User: The target is ribosome-binding factor A from Eubacteriaceae, a protein that helps the small ribosomal subunit mature.

Target sequence: MAKNRINKINETIKQELSSLIRKNIKDPRLTELISVMKVDTTGDLRYAKVYISIFDTDEKKAQAIDILNKAAGFLRKNVGKTLKTHYTPELIFVLDDSIEYGAHIDEVIRKLHKDSQE

Starting nanobody sequence: EVQLVESGGGLVQPGGSLRLSCAASGFILRLYGMSWVRQAPGKGLEWVATIYGDKGVTDYVDSVKGRFTISRDNAKKSLYLQMNSLRAEDTAVYYCARVSGSPDPFSYRGQGTLVTVSS

A model of the two together, with the target as the first chain:
């Protein structure tokens, strides 16, 4: 499958999952804490890796991933209605710590500037 | 606090085998994708293998397919790389790393373990 088609599939899944999580999953703990950051579908369309950002404690992160995994069949089915492919990828939910990592980098930069004060 | 500690490296003859281990702490291992990356002398980092999700879906760079197997034990908070049919070009420092969704070079990784394949 051409790389441009994979990129379009990734964006479609990302948009659909973001909407479905907000509107169709009936667990309110899920909708306020969760962002879909990136989708990376394998070339054979077997799997779509869904990177999830959750700004909360580790316990709440685990809870959210477990909720998403329990809903994976529902989410896959609904995403499949929008995809123009014969096979809908299985969804693999993975945490993405990009937001936390960005805050860490800012802290390191601030420490370096403090040492060079004045 | 995320910590990753690699072990199991050593000197091995071509065609031999090694099993690398990575002890993870400070996070819930099953929630993240985990990778092995390597750095040959004088070269940049090369991605080797990744394991994702609760089901343990795996992916490998072509040069190690059929020879290397990534695995993990979530209860022991450990990641593994079984390396078989080793070749001289596999000589490198091997790092375990927690996968990030961005192409950020500051992903967490350990100090590394050296694998030397020498005839």
């Amino acid at each position: 499958m051409a790389k441009n088609r994979i990129n379009k599939i990734n964006e479609t899944i990302k948009q659909e999952l973001s909407s479905l999580i907000r509107k169709n999953i009936k667990d309110p703990r899920l909708t306020e804490l969760i962002s879909v950051m990136k989708v990376d579908t394998t070339g054979d369309l077997r799997y779509a890796k869904v990177y999830i950002s959750i700004f909360d404690t580790d316990e709440k992160k685990a809870q959210a991933i477990d909720i998403l995994n329990k809903a994976a069949g529902f989410l896959r089915k609904n995403v499949g209605k929008t995809l123009k492919t014969h096979y809908t990828p299985e969804l693999i939910f993975v945490l993405d710590d990009s937001i936390e990592y960005g805050a860490h980098i800012d802290e390191v930069i601030r420490k370096l500037h403090k040492d060079s004060q004045e | 606090e995320v910590q990753l500690v690699e072990s199991g490296g050593g000197l091995v003859q071509p065609g031999g085998s090694l099993r690398l281990s990575c002890a993870a702490s400070g996070f819930i291992l099953r929630l993240y994708g985990m990778s092995w990356v390597r750095q040959a002398p004088g070269k940049g980092l090369e991605w080797v293998a990744t394991i994702y999700g609760d089901k343990g879906v795996t992916d490998y760079v072509d040069s190690v397919k059929g020879r290397f197997t990534i695995s993990r034990d979530n209860a022991k908070k450990s990641l593994y790389l079984q390396m078989n049919s080793l070749r001289a070009e596999d000589t490198a420092v091997y790092y375990c790393a927690r996968v990030s969704g961005s192409p950020d070079p500051f992903s967490y990784r350990g100090q590394g373990t050296l694998v030397t394949v020498s005839s």

Where does the nanobody sit?

Expert: It covers part of the target's sheet, including K38, Y47, K49, Y51 and I92 to L95, along with the loop from D96 to S98 and a helix face from D58 to N69. Numbering is sequential along each chain, with no antibody scheme. All structures and binding effects here are computed, not measured.

User: What does the first trial, Y108L, do?

Expert: Y108, in the binder's CDR3, only grazes target D97 and Y101. The substitution is predicted to improve binding and gives a new running best. L108 has no steady target contact. Elsewhere, binder Y32 gains packing against target D97, while binder Y52 loses its hydrogen bond to target K49 and its packing on V94. These shifts do not clearly explain the gain.

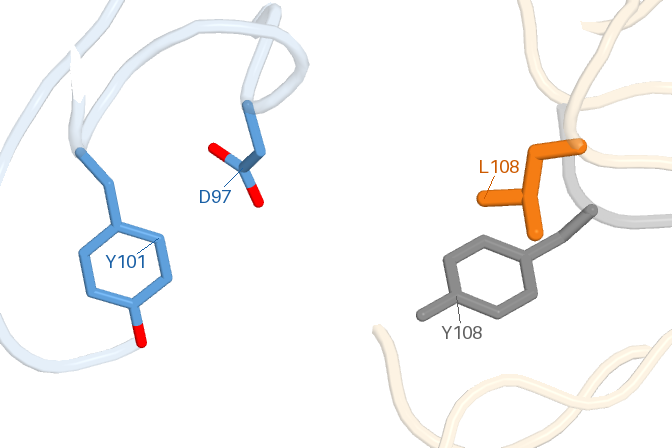
Y108L beside target D97 and Y101, with the old side chain gray, the new one orange and target residues blue. Throughout, dashed lines are the polar contacts of just the one model drawn; the text goes by what most predictions agree on, which may be fewer bonds.

User: What about G101S?

Expert: G101 in CDR3 makes a backbone hydrogen bond to target D96. Computed binding goes up, and the substitution is kept. Serine retains that bond, adds another to D96 and packs against target K38 and Y51, while binder Y52 regains target V94. A small polar side chain probably fills spare room while offering its hydroxyl to the aspartate.

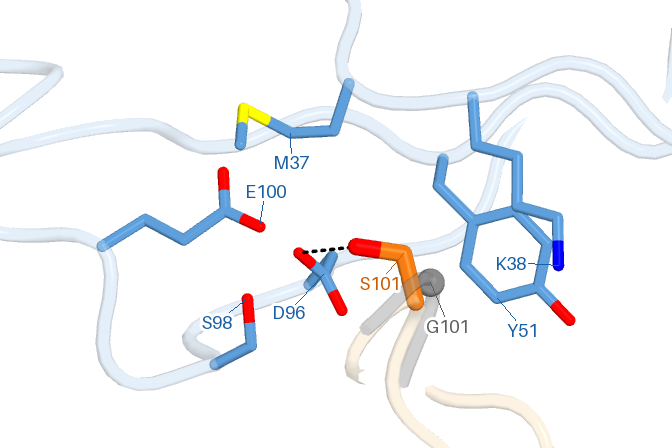
G101S with target K38, Y51, D96 and S98.

User: And V99G, in the same loop?

Expert: Binder V99 makes only light contact with target Y51. The predicted effect is strongly negative, so valine stays. G99 merely brushes target D97. Such faint contacts do not account for the drop, but valine may support the shape of CDR3, which glycine would loosen.

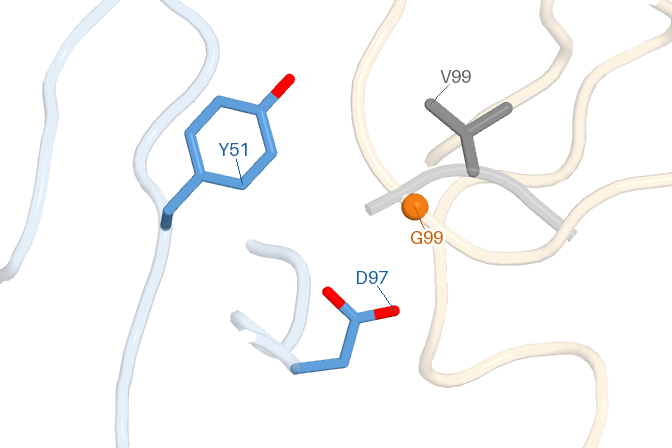
V99G with target Y51 and D97.

User: How does G26I fare?

Expert: G26 in CDR1 lies just within reach of target D58. Computed binding is essentially unchanged, and the substitution is not carried forward. Isoleucine also only skims D58, and binder D54 loses its hydrogen bond to target N69. Position 26 seems too peripheral for the added bulk to matter.

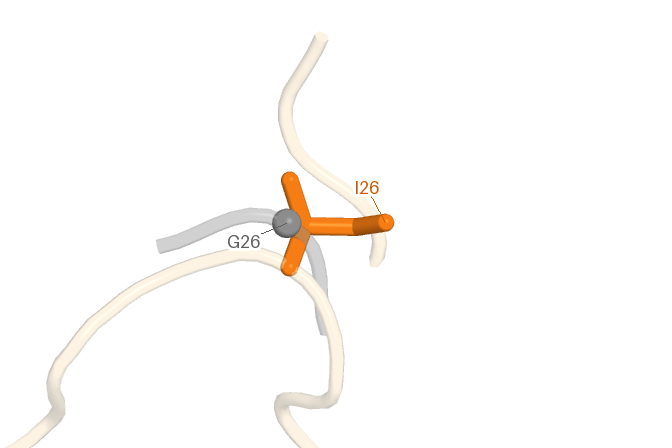
G26I, with no target residue close enough to be drawn.

User: What happens with Y52L?

Expert: Y52 in CDR2 rests on target K49, I92 and V94. The variant ranks lower than the running best. Leucine keeps K49 and V94 but loses I92, suggesting that the broad aromatic ring spans this patch of sheet better than a shorter aliphatic side chain.

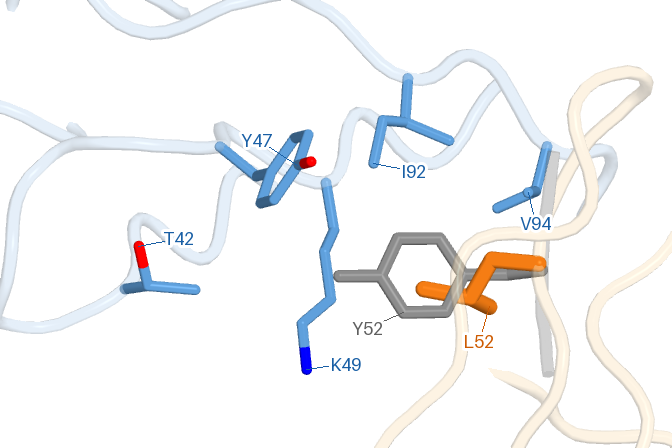
Y52L with target K49, I92 and V94.

User: And D54I?

Expert: D54 in CDR2 hydrogen-bonds to target N69 but sits near the like charge of target D66. The substitution is predicted to impair binding and is dropped. Isoleucine hardly reaches N69. Relieving the repulsion apparently does not make up for losing the hydrogen bond when little packing replaces it.

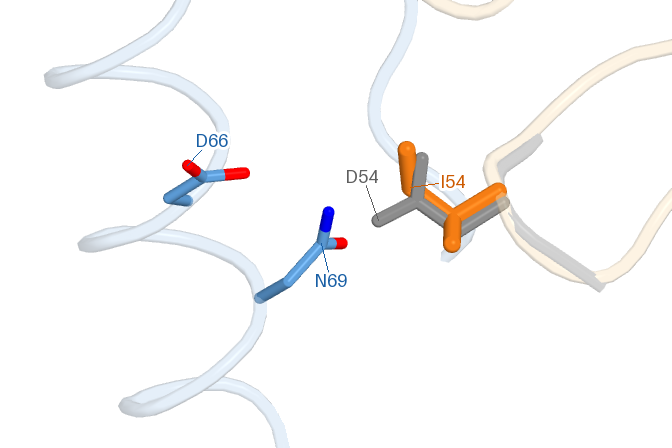
D54I with target D66 and N69.

User: What if Y32W and D54L come together?

Expert: Y32 in CDR1 lies against target L95, and binder D54 still bonds to target N69 near D66. The pair is predicted to be advantageous, and both enter the running best. W32 spreads across target L95, D96 and D97, and L54 packs against N69, although binder R30 loses its salt bridge to D66. The larger ring may add useful surface while leucine replaces a charge with packing, but neither substitution can be credited alone.

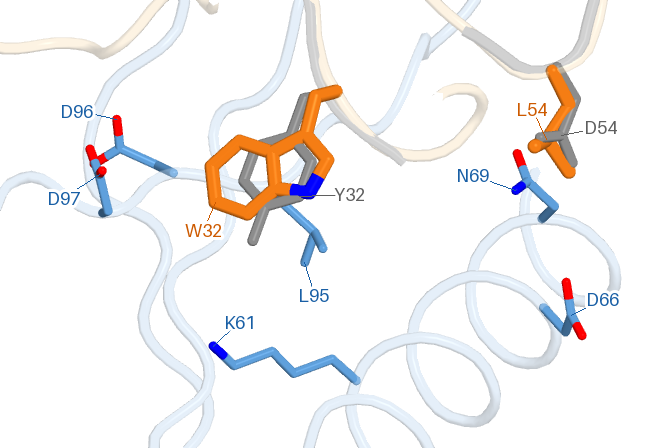
Y32W and D54L with target D66, N69, L95, D96 and D97.

User: How about L54I with S100G?

Expert: Binder L54 leans on target N69, while S100 in CDR3 lightly touches target Y51, D96 and D97. Computed binding goes down sharply, so neither is kept. I54 packs against target I65 instead, G100 grazes Y51 and D96, and binder R30 regains its salt bridge to target D66. This trial cannot separate the two effects.

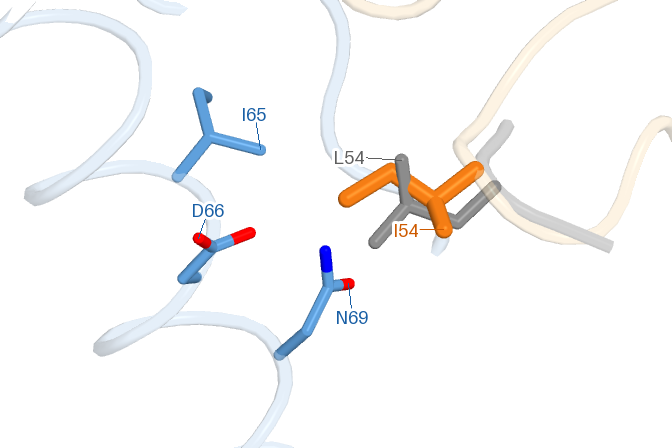
L54I with target I65, D66 and N69.

User: What does G53K do?

Expert: G53 in CDR2 has glancing contact with target I92, F93 and V94. Lysine here is predicted to be severely damaging. The nanobody is no longer placed reliably, so no new contacts can be described. There may be no room for a long side chain against this strand, or the loop may need glycine's backbone flexibility.

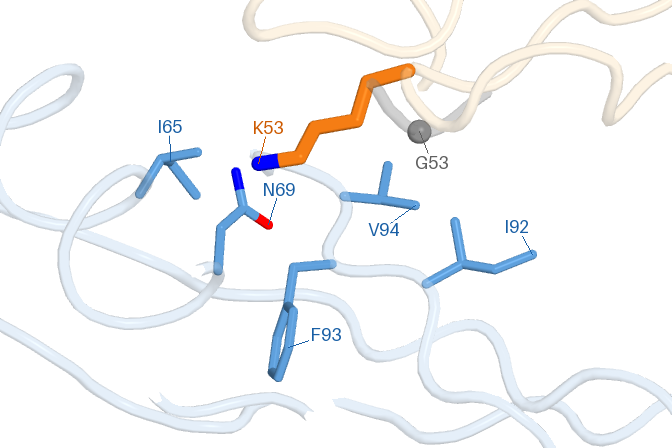
G53K with target I92, F93 and V94.

User: And Y52L combined with S100G?

Expert: Binder Y52 covers target K49, I92 and V94, and binder S100 brushes target Y51, D96 and D97. This variant ranks far lower, and its modelled position is too uncertain to interpret. Y52L is already unfavorable alone in an earlier background, and a looser CDR3 could add to that cost.

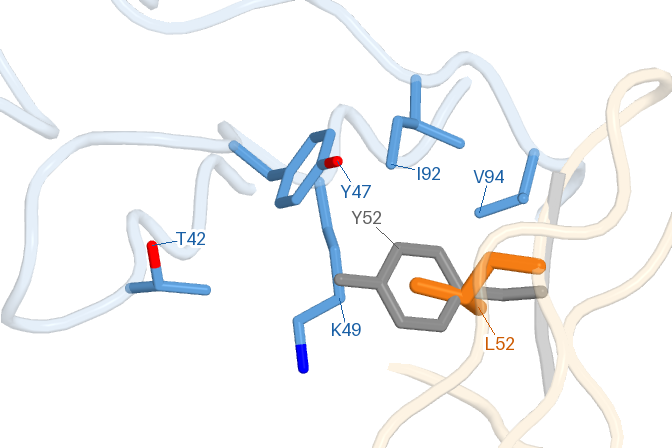
Y52L with target Y47, K49, I92 and V94.

User: What about S100G alone?

Expert: The binder's serine has only those light contacts with target Y51, D96 and D97. Replacing it is predicted to impair binding greatly. Glycine grazes the same residues, so the contacts offer no explanation, though serine may steady the loop. This substitution could by itself account for the large drops in both pairs containing it.

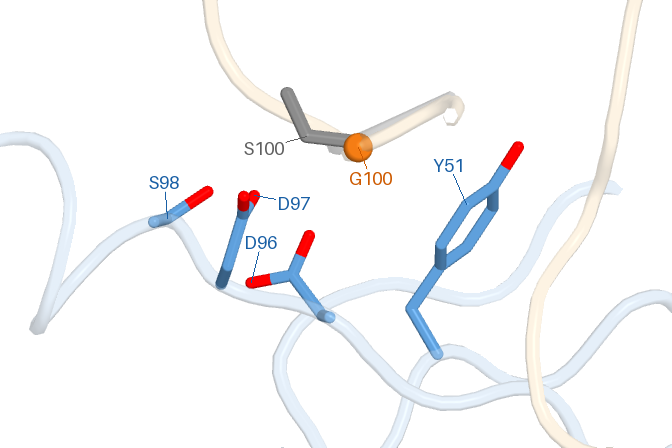
S100G with target Y51, D96 and D97.

User: How does K55N compare?

Expert: K55 in CDR2 forms a salt bridge with target E90. Computed binding goes down steeply, and lysine stays. Asparagine loses the bridge and just skims target I92. Being shorter and neutral, it probably cannot replace either the reach or the charge of lysine.

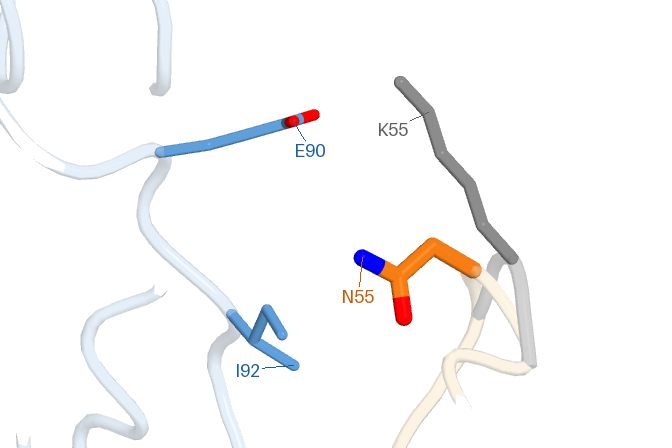
K55N with target E90 and I92.

User: What comes of L31I with L54H?

Expert: L31 in CDR1 nestles against target A62, I65 and L95, and its backbone hydrogen-bonds to that of L95. Binder L54 rests on target N69. The predicted effect is strongly negative. I31 keeps the packing and adds target K61, but the backbone bond disappears. H54 packs against N69 and hydrogen-bonds to it, and binder R30 again pairs with target D66. Isoleucine branches close to the backbone and may disturb its pairing, though histidine could share the blame.

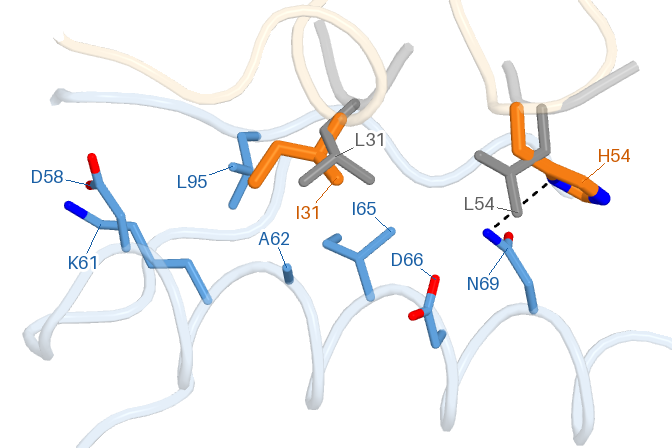
L31I and L54H with target K61, A62, I65, N69 and L95.

User: And G53L with S101R?

Expert: Binder G53 skims target I92, F93 and V94, while binder S101 packs against target K38 and Y51 and bonds to D96. Together the substitutions are predicted to be highly damaging, and no dependable binding arrangement emerges. Both put bulk where a small residue sits, so crowding is plausible at either position.

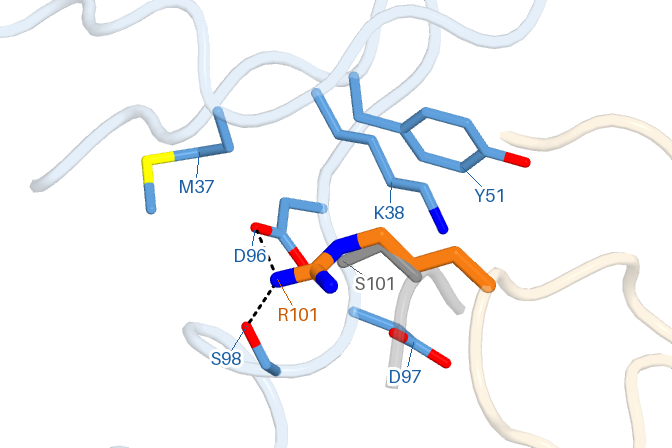
S101R with target K38, Y51 and D96.

User: What does S102G do?

Expert: S102 in CDR3 has only faint contact with target S98. The variant ranks higher and becomes the running best. Glycine touches S98 just as faintly, so the contacts leave the gain unexplained. It may let the loop turn more comfortably.

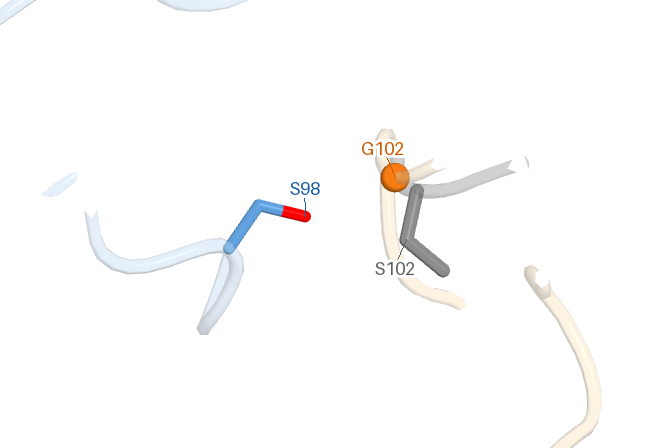
S102G with target S98.

User: What about W32Y with S101Y?

Expert: Binder W32 covers target L95, D96 and D97. Binder S101 sits against target K38 and Y51 and now hydrogen-bonds to both D96 and S98. Computed binding goes down greatly, and the running best stands. The complex is too uncertain to yield contacts. Since earlier designs accommodate Y32, crowding by tyrosine at binder position 101 is the likelier cause, although it is not isolated.

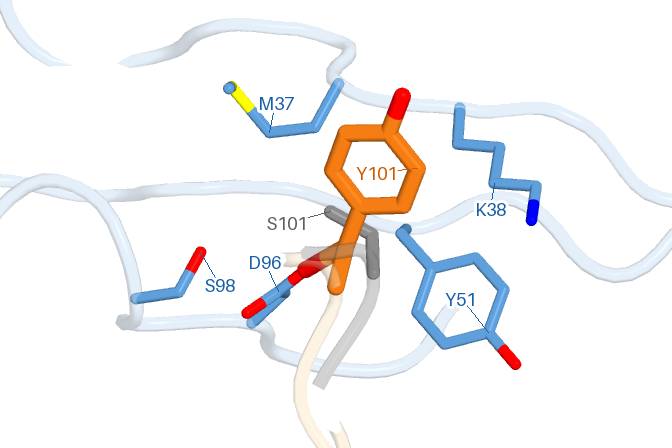
S101Y with target K38, Y51, D96 and S98.

User: And L54W?

Expert: Binder L54 packs against target N69. Tryptophan is predicted to impair binding, so leucine is retained. W54 also lies on N69, and binder R30 recovers its salt bridge to target D66. The contacts do not explain the loss, but the large ring finds no further packing partner and may fit less easily beside the helix.

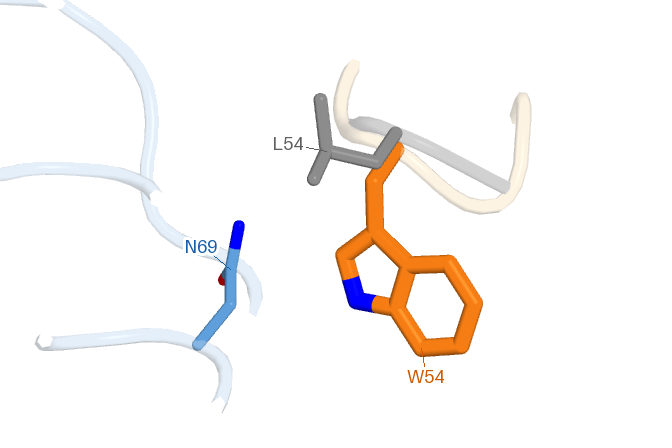
L54W with target N69.

User: Which design is best overall?

Expert: The one carrying Y32W, D54L, G101S, S102G and Y108L. It ranks far higher than the start in predicted binding, and its interface is modelled with confidence.

Final sequence: EVQLVESGGGLVQPGGSLRLSCAASGFILRLWGMSWVRQAPGKGLEWVATIYGLKGVTDYVDSVKGRFTISRDNAKKSLYLQMNSLRAEDTAVYYCARVSSGPDPFSLRGQGTLVTVSS

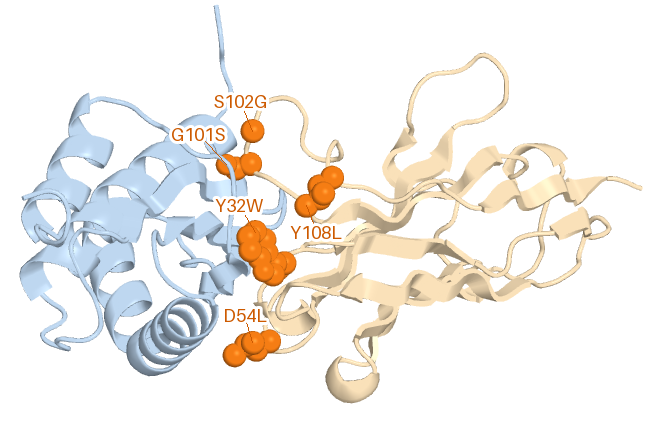
The whole final complex, with the target pale blue, the binder pale orange and side chains that differ from the start as orange spheres.

User: What does this target want from a binder?

Expert: In CDR1, the predictions favor hydrophobic packing: I28 against target D58, leucine at 31 against target A62, I65 and L95 with its backbone bond intact, and tryptophan at 32 over target L95 to D97.

In CDR2, they favor an aromatic Y52 on target K49, I92 and V94, with binder V57 alongside on Y47 and I92. Glycine suits position 53, and a long, positive side chain at 55 reaches target E90. Leucine at 54 packs against target N69, though its advantage over aspartate appears only together with W32.

In CDR3, binder R98 forms a salt bridge with target D97, and small polar serines at 100 and 101 hydrogen-bond to the target's D96 to S98 loop. Binder V99, G102 and L108 are favored despite little or no direct contact.

The predictions argue against glycine at binder positions 99 and 100, leucine at 52, asparagine at 55, bulk at 53, and isoleucine or tryptophan at 54. Large residues at 101 and isoleucine at 31 also look risky, though that evidence comes only from paired substitutions.